# An antibody Fv against a Salinisphaera phage tail assembly protein

The starting design is an antibody Fv, made of heavy-chain (HC) and light-chain (LC) variable domains, with no well-defined predicted position on its target, a phage tail assembly protein from Salinisphaera. All structures and binding effects here are computed, not measured.

Target sequence: MEQVNDVTVRFERDEEIDREQLKVALPATIVVGLISPKEFGGERRTELTFEEATGEHIEKINKAGNERAQHEVAMRVIGECCGLGPNEVKALGGRDIARLSDVLGYFLGSESAPTDSAGR

Starting design: VH: QVQLVQSGAEVKKPGASVKLSCKASGYAITFQDIHWVRQAPGQSLEWLGWISLNNDNTQYSQKFQDRVTITRDTSARTSYMELSSLRSGDTAVYFCARFGGPVAGHGFDYWGKGTLVTVSS VL: DIQMTQSPDSLAVSLGERATINCKSSQSILSEEFGENFAAWYQQKPGQPPKVLIYWASLRASGVPDRFSASGSGTDFTLTISSLQAADVAVYYCHQFYDDVRTFGQGTKVEIK

Co-folded model of the target and the binder:
């Protein structure tokens, strides 16, 4: 039986996103401690919870017409997965955005049985 | 884990064409773009073009757009770069590279080892 | 196409001293929507493919020593090696990924003085 877990993995504010750990643990939820905490609506956020990207999110990214457009759509998807609006995503520090982008990459590139590089 | 395996060295005469391959393995590369970059001996990096593995969109350097064609074979997890009308100035190492992260832009984080193409009469 | 112009073309620096490389883009590569600069820096040693050092103008790639740092915004970017080591002898390239048509700087060769 293939092991499927609802495991949550946490990365502290100064940890890099460990793709090898994610590839092994296959978490559905990832908590990311922020290098640069932010206040949203008067609440100080020191971490974000990244929920699994959906097939609809993947489709939106796939339909983007160029790499810059894909980046912009990906930023919106990050917001949706973390419960943030566009202005809140824009307020995040650049290193935290990069770390959240790595988390998105894990969800979009989850390990699977032998696959084509066909972009499916 | 990510590997880009390139085809072997080629020797060509002026006027010929060359078709190089770059096979990707590791993570599923659904959202990865394969770029082709060359470097003549002792010279700078020169970007040739790319192909989206998501939708087959291509972009080419203006310098090469009349001579370069980049394609993919999804079943083989392979990108191909063909350069036609070769001349001695096309002697170079030709790299393929993955643009890092599915959409995050961590730069070219994985490179093939390169394929030497020598064009001599 | 967006041109990336590096200076100097070559640089000789004593061991342990600071090396500074500049790169200027022909147009802004700052994303107005997200406030990110679409610049990267690469190190290349003879016979090897390039290795990414810096992405998004200032973020060190995994495994890159902290003596490498970078800064800049808009059109002006800088790579700094705070204390040059023998292993840092290489050619360094800046790179923009703002436009789909990618371009590299012409390279800066860093040598031991």
């Amino acid at each position: 039986m293939e092991q499927v877990n609802d495991v949550t993995v946490r990365f502290e504010r100064d940890e890099e996103i460990d793709r090898e750990q994610l590839k092994v643990a296959l978490p559905a939820t990832i908590v990311v401690g922020l290098i640069s905490p932010k206040e949203f609506g008067g609440e100080r956020r020191t971490e974000l919870t990244f929920e699994e990207a959906t097939g609809e999110h993947i489709e939106k990214i796939n339909k983007a017409g160029n790499e810059r457009a894909q980046h912009e759509v990906a930023m919106r998807v990050i917001g949706e997965c973390c419960g943030l609006g566009p202005n809140e995503v824009k307020a995040l520090g650049g290193r935290d955005i990069a770390r959240l982008s790595d988390v998105l990459g894990y969800f979009l590139g989850s390990e699977s049985a032998p696959t084509d590089s066909a972009g499916r | 884990q990510v590997q880009l395996v390139q085809s072997g060295a080629e020797v060509k005469k002026p006027g010929a064409s060359v078709k190089l391959s770059c096979k990707a393995s590791g993570y599923a590369i659904t959202f990865q773009d394969i770029h082709w970059v060359r470097q003549a001996p002792g010279q700078s990096l020169e970007w040739l073009g790319w192909i989206s593995l998501n939708n087959d969109n291509t972009q080419y350097s203006q310098k090469f757009q009349d001579r370069v064609t980049i394609t993919r074979d999804t079943s083989a997890r392979t990108s191909y770069m063909e350069l036609s009308s070769l001349r001695s100035g096309d002697t170079a190492v030709y790299f393929c590279a993955r643009f890092g992260g599915p959409v995050a832009g961590h730069g070219f984080d994985y490179w093939g080892k390169g394929t030497l193409v020598t064009v001599s009469s | 196409d967006i041109q990336m112009t590096q200076s100097p073309d070559s640089l000789a620096v004593s061991l342990g001293e600071r090396a500074t490389i500049n790169c200027k883009s022909s147009q802004s590569i700052l994303s107005e929507e997200f406030g990110e600069n679409f610049a990267a820096w690469y190190q290349q040693k003879p016979g090897q493919p390039p290795k990414v050092l810096i992405y998004w103008a200032s973020l060190r790639a995994s495994g890159v020593p902290d003596r490498f740092s970078a800064s800049g915004s808009g059109t002006d970017f800088t790579l700094t090696i705070s204390s040059l080591q023998a292993a840092d002898v290489a050619v360094y390239y800046c790179h923009q990924f703002y436009d789909d048509v990618r371009t590299f700087g012409q390279g800066t060769k860093v040598e031991i003085k």

Numbering runs sequentially along each chain. Binder residues are marked HC or LC.

## CDR-H2 and CDR-L1

With S to F at HC position 52, the binder is predicted to bind less tightly than the starting design. Neither version docks reliably, so contacts cannot say why the bulky ring does worse. Serine stays.

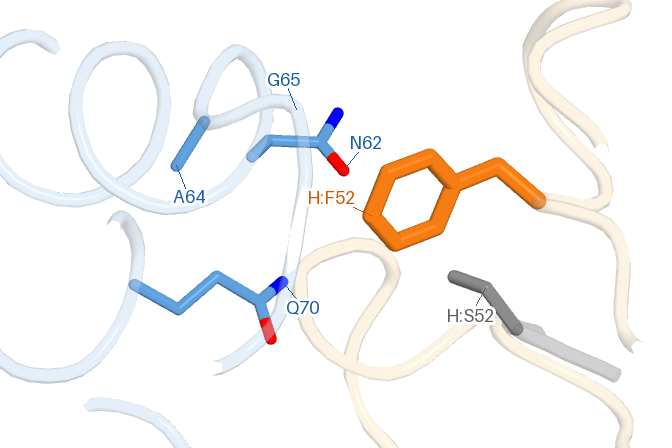
HC S52F near target N62, G65 and Q70, with the old side chain gray, the new one orange and target residues blue. Throughout, dashed lines are the polar contacts of just the one model drawn; a bond that most other predictions lack is treated as absent in the text.

The binder bearing E to Y at LC position 36 is predicted to engage the target more tightly, and becomes the best design so far. A defined pose emerges, with LC Y36 against target I97. An uncharged ring plausibly suits this hydrophobic spot better than a carboxylate, which is costly to strip of water.

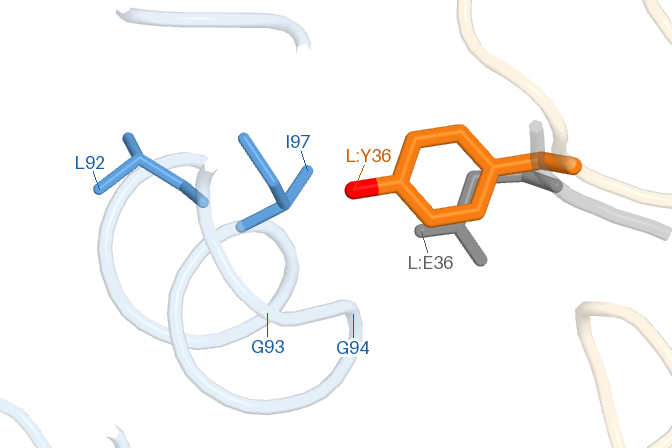
LC E36Y beside target L92, G93, G94 and I97.

The variant with F to L at LC position 38 performs worse in the model and is dropped. LC F38 lies against target R68 and H71, whereas leucine leaves the pose uncertain. Arginine and histidine both pair well with flat aromatic faces, which leucine lacks.

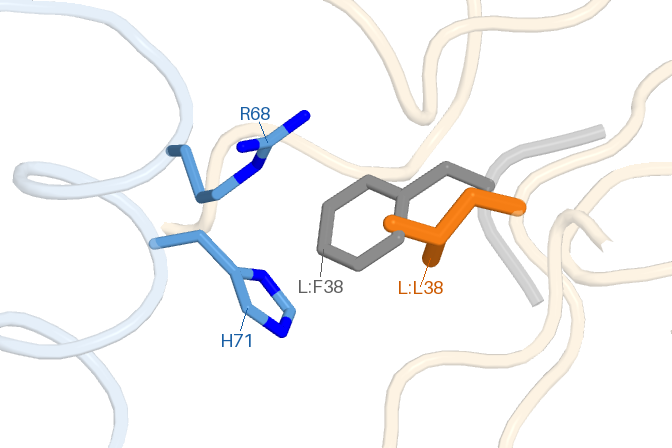
LC F38L with target R68 and H71.

## The outer heavy-chain loops and CDR-L3

With Y to Q at HC position 27, predicted binding is about as tight as before, and the mutation is not kept. Tyrosine grazes target K23 and glutamine grazes target P114, suggesting that neither contributes much. HC F31 also loses contact with target I61, N62 and L108, at no evident net cost.

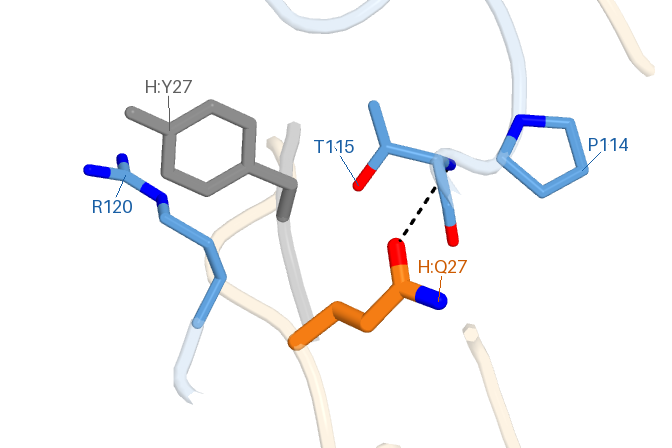
HC Y27Q near target P114, T115 and R120, with the old binder overlaid on the new pose.

The binder bearing N to D at HC position 54 and D to N at LC position 100 is expected to engage the target less tightly, and is set aside. Originally, HC N54 brushes target N62 and Q70, and LC D100 rests on target N66. The variant has no reliable pose. These swaps preserve shape but move a negative charge, and either could be responsible.

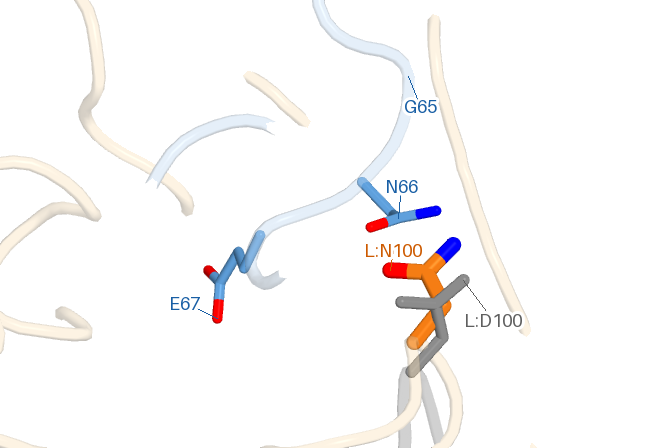
LC D100N beside target G65, N66 and E67.

## CDR-H3 and the light-chain loops

The next variant combines F to H at HC position 99, P to Q at HC position 102, F to N at LC position 34 and Y to W at LC position 36. It performs worse in the prediction and is discarded.

Before the change, HC F99 contacts target E67, while HC P102 meets target Q70 and hydrogen-bonds through its backbone to target H71. LC F34 covers target E72, M75, V89 and K90, and LC Y36 meets target I97. Afterwards, docking is uncertain. Losing proline's rigidity or nonpolar surface could matter, but no single cause is isolated.

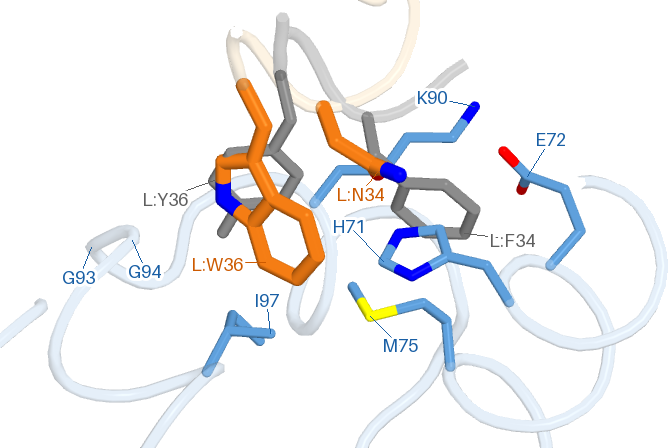
LC Y36W and F34N among target H71, E72, M75, K90 and I97.

With A to Q at HC position 104 and R to A at LC position 102, modelled binding is essentially unchanged, so neither is adopted. Alanine only skims target S101 and D102, whereas HC Q104 hydrogen-bonds to the latter. The salt bridge from LC R102 to target E67 disappears, while LC F34 gains target R76 and P86, and LC Y36 gains target H71. Gains and losses may cancel.

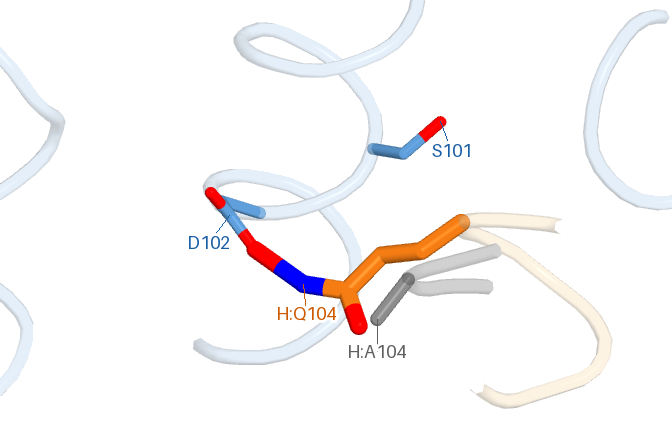
HC A104Q beside target S101 and D102.

## CDR-H1, CDR-L1 and their neighbours

The binder bearing T to N at HC position 30 and Y to I at LC position 36 is predicted to engage the target more tightly, and both mutations carry forward. Where threonine makes no lasting contact, HC N30 hydrogen-bonds to the backbone of target G109 and touches target S110. LC I36 meets target M75 instead of I97, a natural pairing of nonpolar side chains.

Nearby, LC F34 reaches target R76 and P86, LC W56 reaches target A98, and LC E33 is no longer close to the like-charged target E72. The benefit cannot be assigned to either mutation alone.

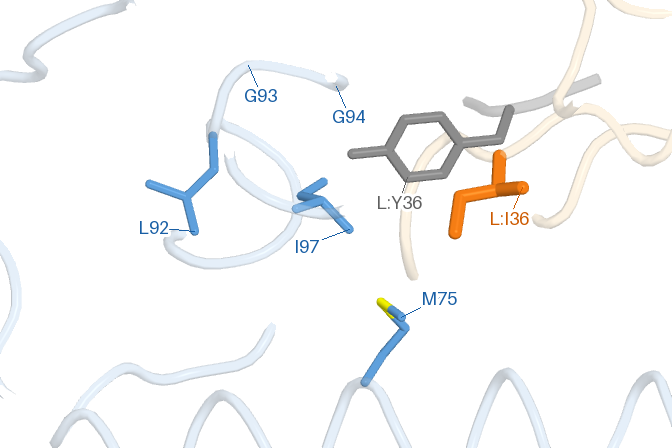
LC Y36I with target M75, G94 and I97.

Another variant carries N to T at HC position 30, D to S at HC position 33, A to R at HC position 104 and G to N at LC position 35. Its computed performance is on par with the best design so far, which stays.

The HC N30 contacts vanish. HC S33 hardly reaches target E67, removing both aspartate's packing and its charge repulsion. HC R104 contacts that glutamate, as does HC W50, whereas the old alanine only brushes target H71. LC N35 meets target K90 more fully than glycine does, but LC E33 again approaches target E72. These changes seem to offset one another.

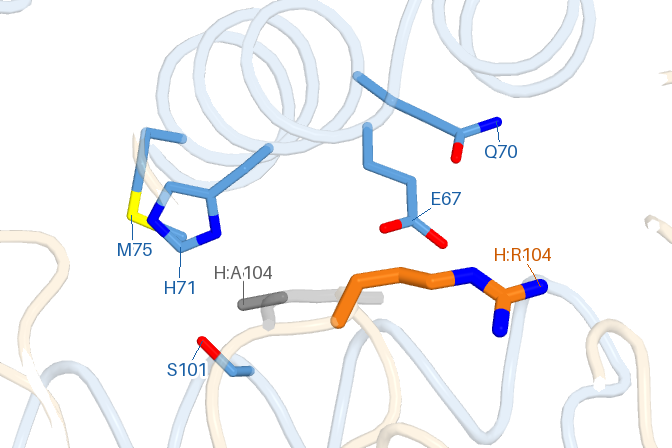
HC A104R among target E67, Q70, H71 and M75.

## Around target E67, R68 and H71

With H to F at HC position 35, F to L at LC position 38, L to G at LC position 59 and Y to I at LC position 98, the binder is predicted to bind far less tightly. All are rejected.

In the best design so far, HC H35 hydrogen-bonds to target E67, LC F38 lies against target R68 and H71, and LC L59 covers target G94. LC Y98 holds target R68 through packing and a backbone hydrogen bond. The variant cannot be placed with confidence. It removes a hydrogen-bonding side chain and both rings beside target R68, though only LC F38L is known to be unfavorable by itself.

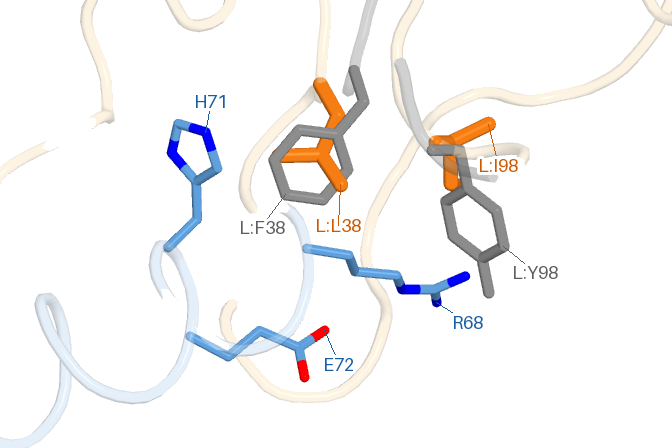
LC F38L and Y98I around target R68, H71 and E72.

The binder bearing A to D at HC position 28, F to W at HC position 31, F to N at HC position 99 and F to Y at LC position 38 is expected to engage the target more tightly. It becomes the best design so far.

The pose shifts. HC D28 forms a salt bridge with target K23, where alanine only grazes target E111. HC N99 replaces packing against target E67 with a hydrogen bond, and HC W50 joins in contacting that residue. LC Y38 keeps the ring against target R68 and H71 and adds a hydrogen bond to the histidine.

Conversely, HC W31 has no stable contact, whereas phenylalanine touches target I61, N62 and L108, and LC E33 nears target E72 again. Better polar pairing may outweigh these costs, but the credit belongs to the group.

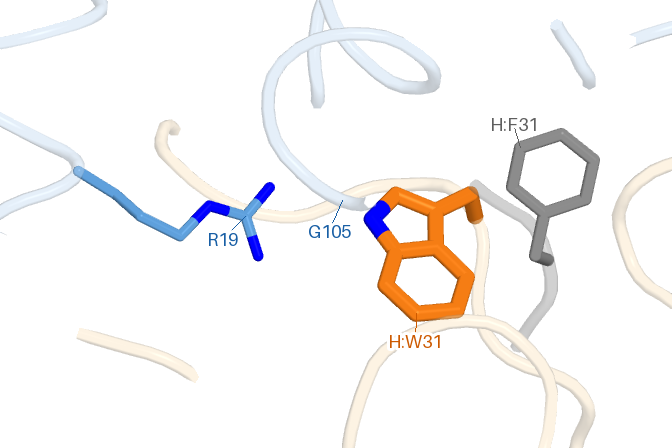
HC F31W near target R19 and G105, with the old binder overlaid on the new pose.

## CDR-H2 and target N62

The variant with N to K at HC position 55 performs better in the model and is carried forward. Asparagine only brushes target N62, while the longer lysine hydrogen-bonds to its backbone. The pose shifts, bringing HC W31 against target I58, so the gain may reflect both the bond and the reseating.

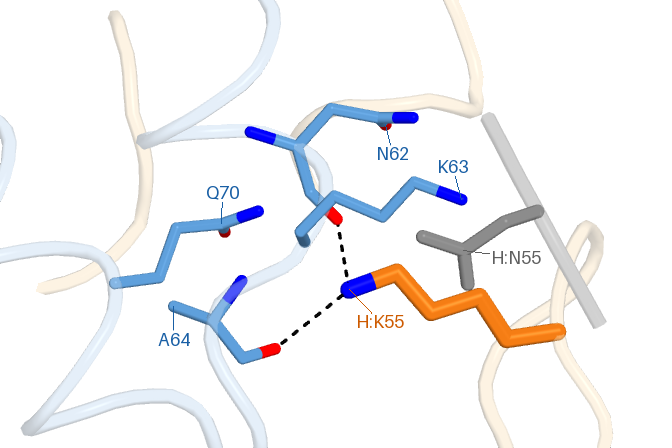
HC N55K beside target N62, K63, A64 and Q70.

## The light-chain surface

With Y to F at LC position 55, a framework site, predicted binding weakens, and tyrosine is retained. Phenylalanine actually contacts target A98 more fully than tyrosine does, so the contacts do not explain the cost of removing the hydroxyl.

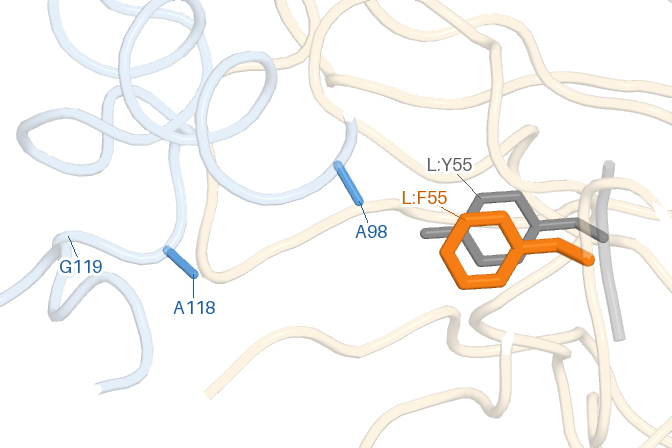
LC Y55F near target A98, A118 and G119.

The binder bearing F to Y at LC position 34 and Y to G at LC position 55 is predicted to engage the target far less tightly, and is dropped. LC Y34 keeps target M75, P86 and V89 but loses E72 and R76, while LC G55 gives up the light touch on target A98.

In the shifted pose, HC V103 replaces HC P102 against target S101, and HC H35 loses its hydrogen bond to target E67. A hydroxyl in a largely nonpolar patch or a gap in the framework could be responsible.

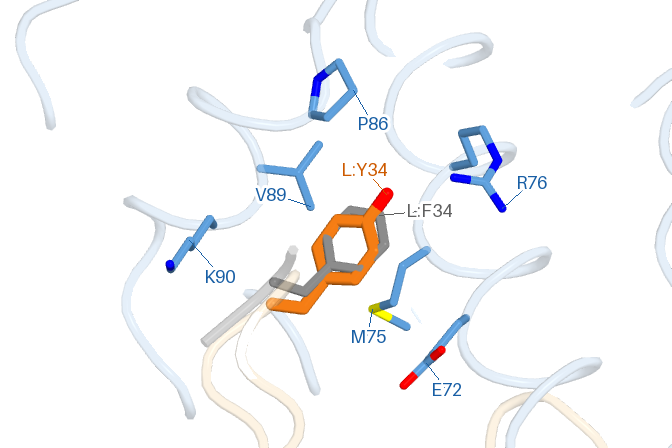
LC F34Y among target E72, M75, R76, P86 and V89.

The variant with D to Y at LC position 100 performs far worse in the prediction, so aspartate stays. LC D100 sits against target N66, while tyrosine finds no steady partner. Together with the earlier asparagine variant, this suggests a preference for a small acidic residue.

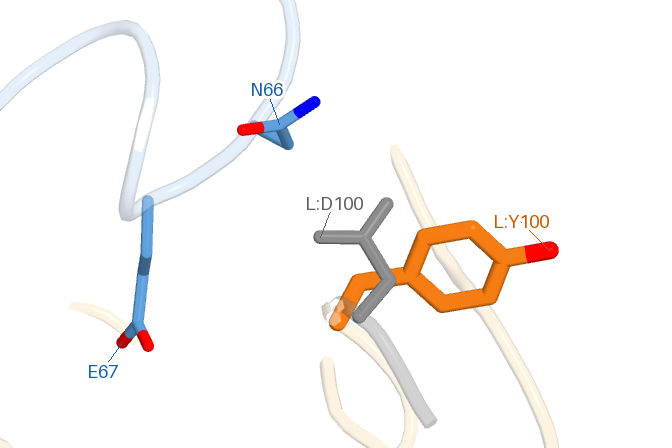
LC D100Y beside target N66 and E67.

With E to W at LC position 33 and R to N at LC position 102, the binder is expected to bind far less tightly, and both are rejected. LC E33, despite lying near target E72, forms a salt bridge with target R76, and LC R102 forms one with target E67. The variant lacks these charges and a dependable pose. Since LC R102 is lost in an earlier variant without net cost, position 33 may matter more, although the backgrounds differ.

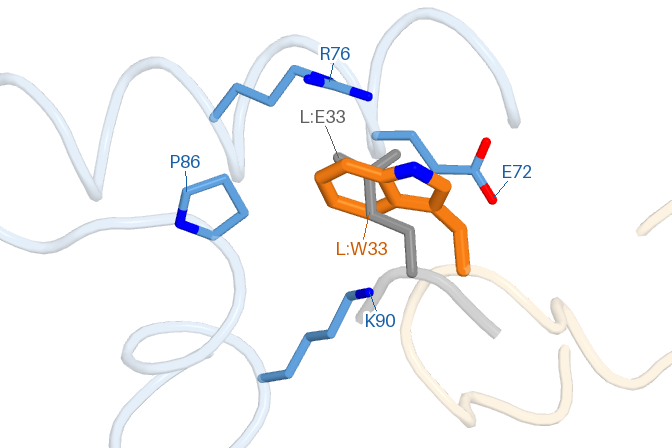
LC E33W among target E72, R76, P86 and K90.

The binder bearing A to Y at LC position 61 is predicted to engage the target far less tightly, and is not kept. Neither residue holds a contact with the target, yet the pose shifts, parting HC P102 from target S101 and LC W56 from target A98. The larger side chain may act indirectly by disturbing CDR-L2.

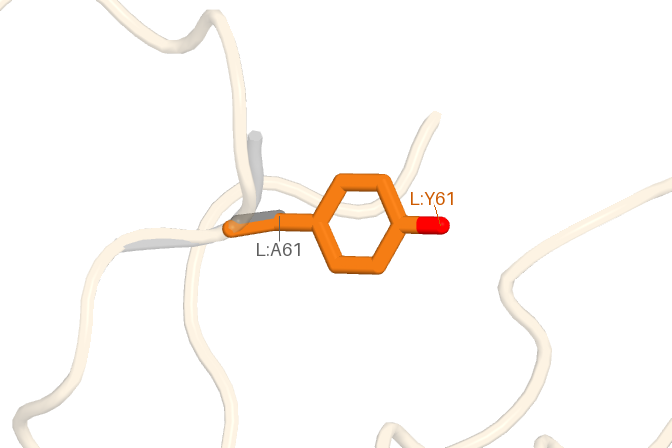
LC A61Y, with the old binder overlaid on the new pose and no target residue close enough to draw.

## What the target asks of a binder

The best design overall carries HC A28D, T30N, F31W, N55K and F99N with LC E36I and F38Y. It is predicted to bind far better than the start, through an interface modelled with moderate confidence.

Final design: VH: QVQLVQSGAEVKKPGASVKLSCKASGYDINWQDIHWVRQAPGQSLEWLGWISLNKDNTQYSQKFQDRVTITRDTSARTSYMELSSLRSGDTAVYFCARNGGPVAGHGFDYWGKGTLVTVSS VL: DIQMTQSPDSLAVSLGERATINCKSSQSILSEEFGINYAAWYQQKPGQPPKVLIYWASLRASGVPDRFSASGSGTDFTLTISSLQAADVAVYYCHQFYDDVRTFGQGTKVEIK

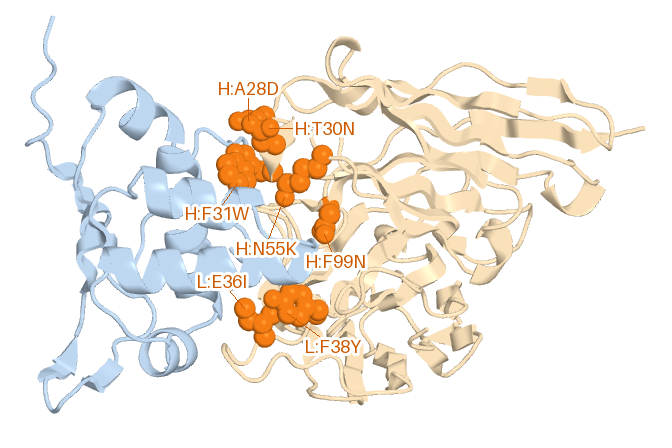
The final complex, with the target pale blue, the binder pale orange and side chains differing from the start as orange spheres.

The predictions favor a binder that grips the target helix spanning E67 to R76. Target E67 takes hydrogen bonds from HC H35 and N99 and a salt bridge from LC R102. Target R68 suits aromatic rings at LC 38 and 98, with LC Y38 also hydrogen-bonding to target H71 and E72. Nonpolar LC F34 and I36 cover target M75, and acidic LC E33 pairs with target R76.

Around this core, the predictions favor a long hydrogen-bond donor at HC 55 for the backbone of target N62, and aspartate at LC 100 beside target N66. HC W31 covers target I58, I61 and L108, LC W56 meets target I97 and A98, and HC P102 and V103 add compact packing. Several of these preferences rest on contacts or grouped mutations alone.

The predictions argue against bulky rings at HC 52, LC 61 and LC 100, glutamate at LC 36, leucine at LC 38, removing the LC Y55 hydroxyl, and giving up the LC E33 and R102 salt bridges together.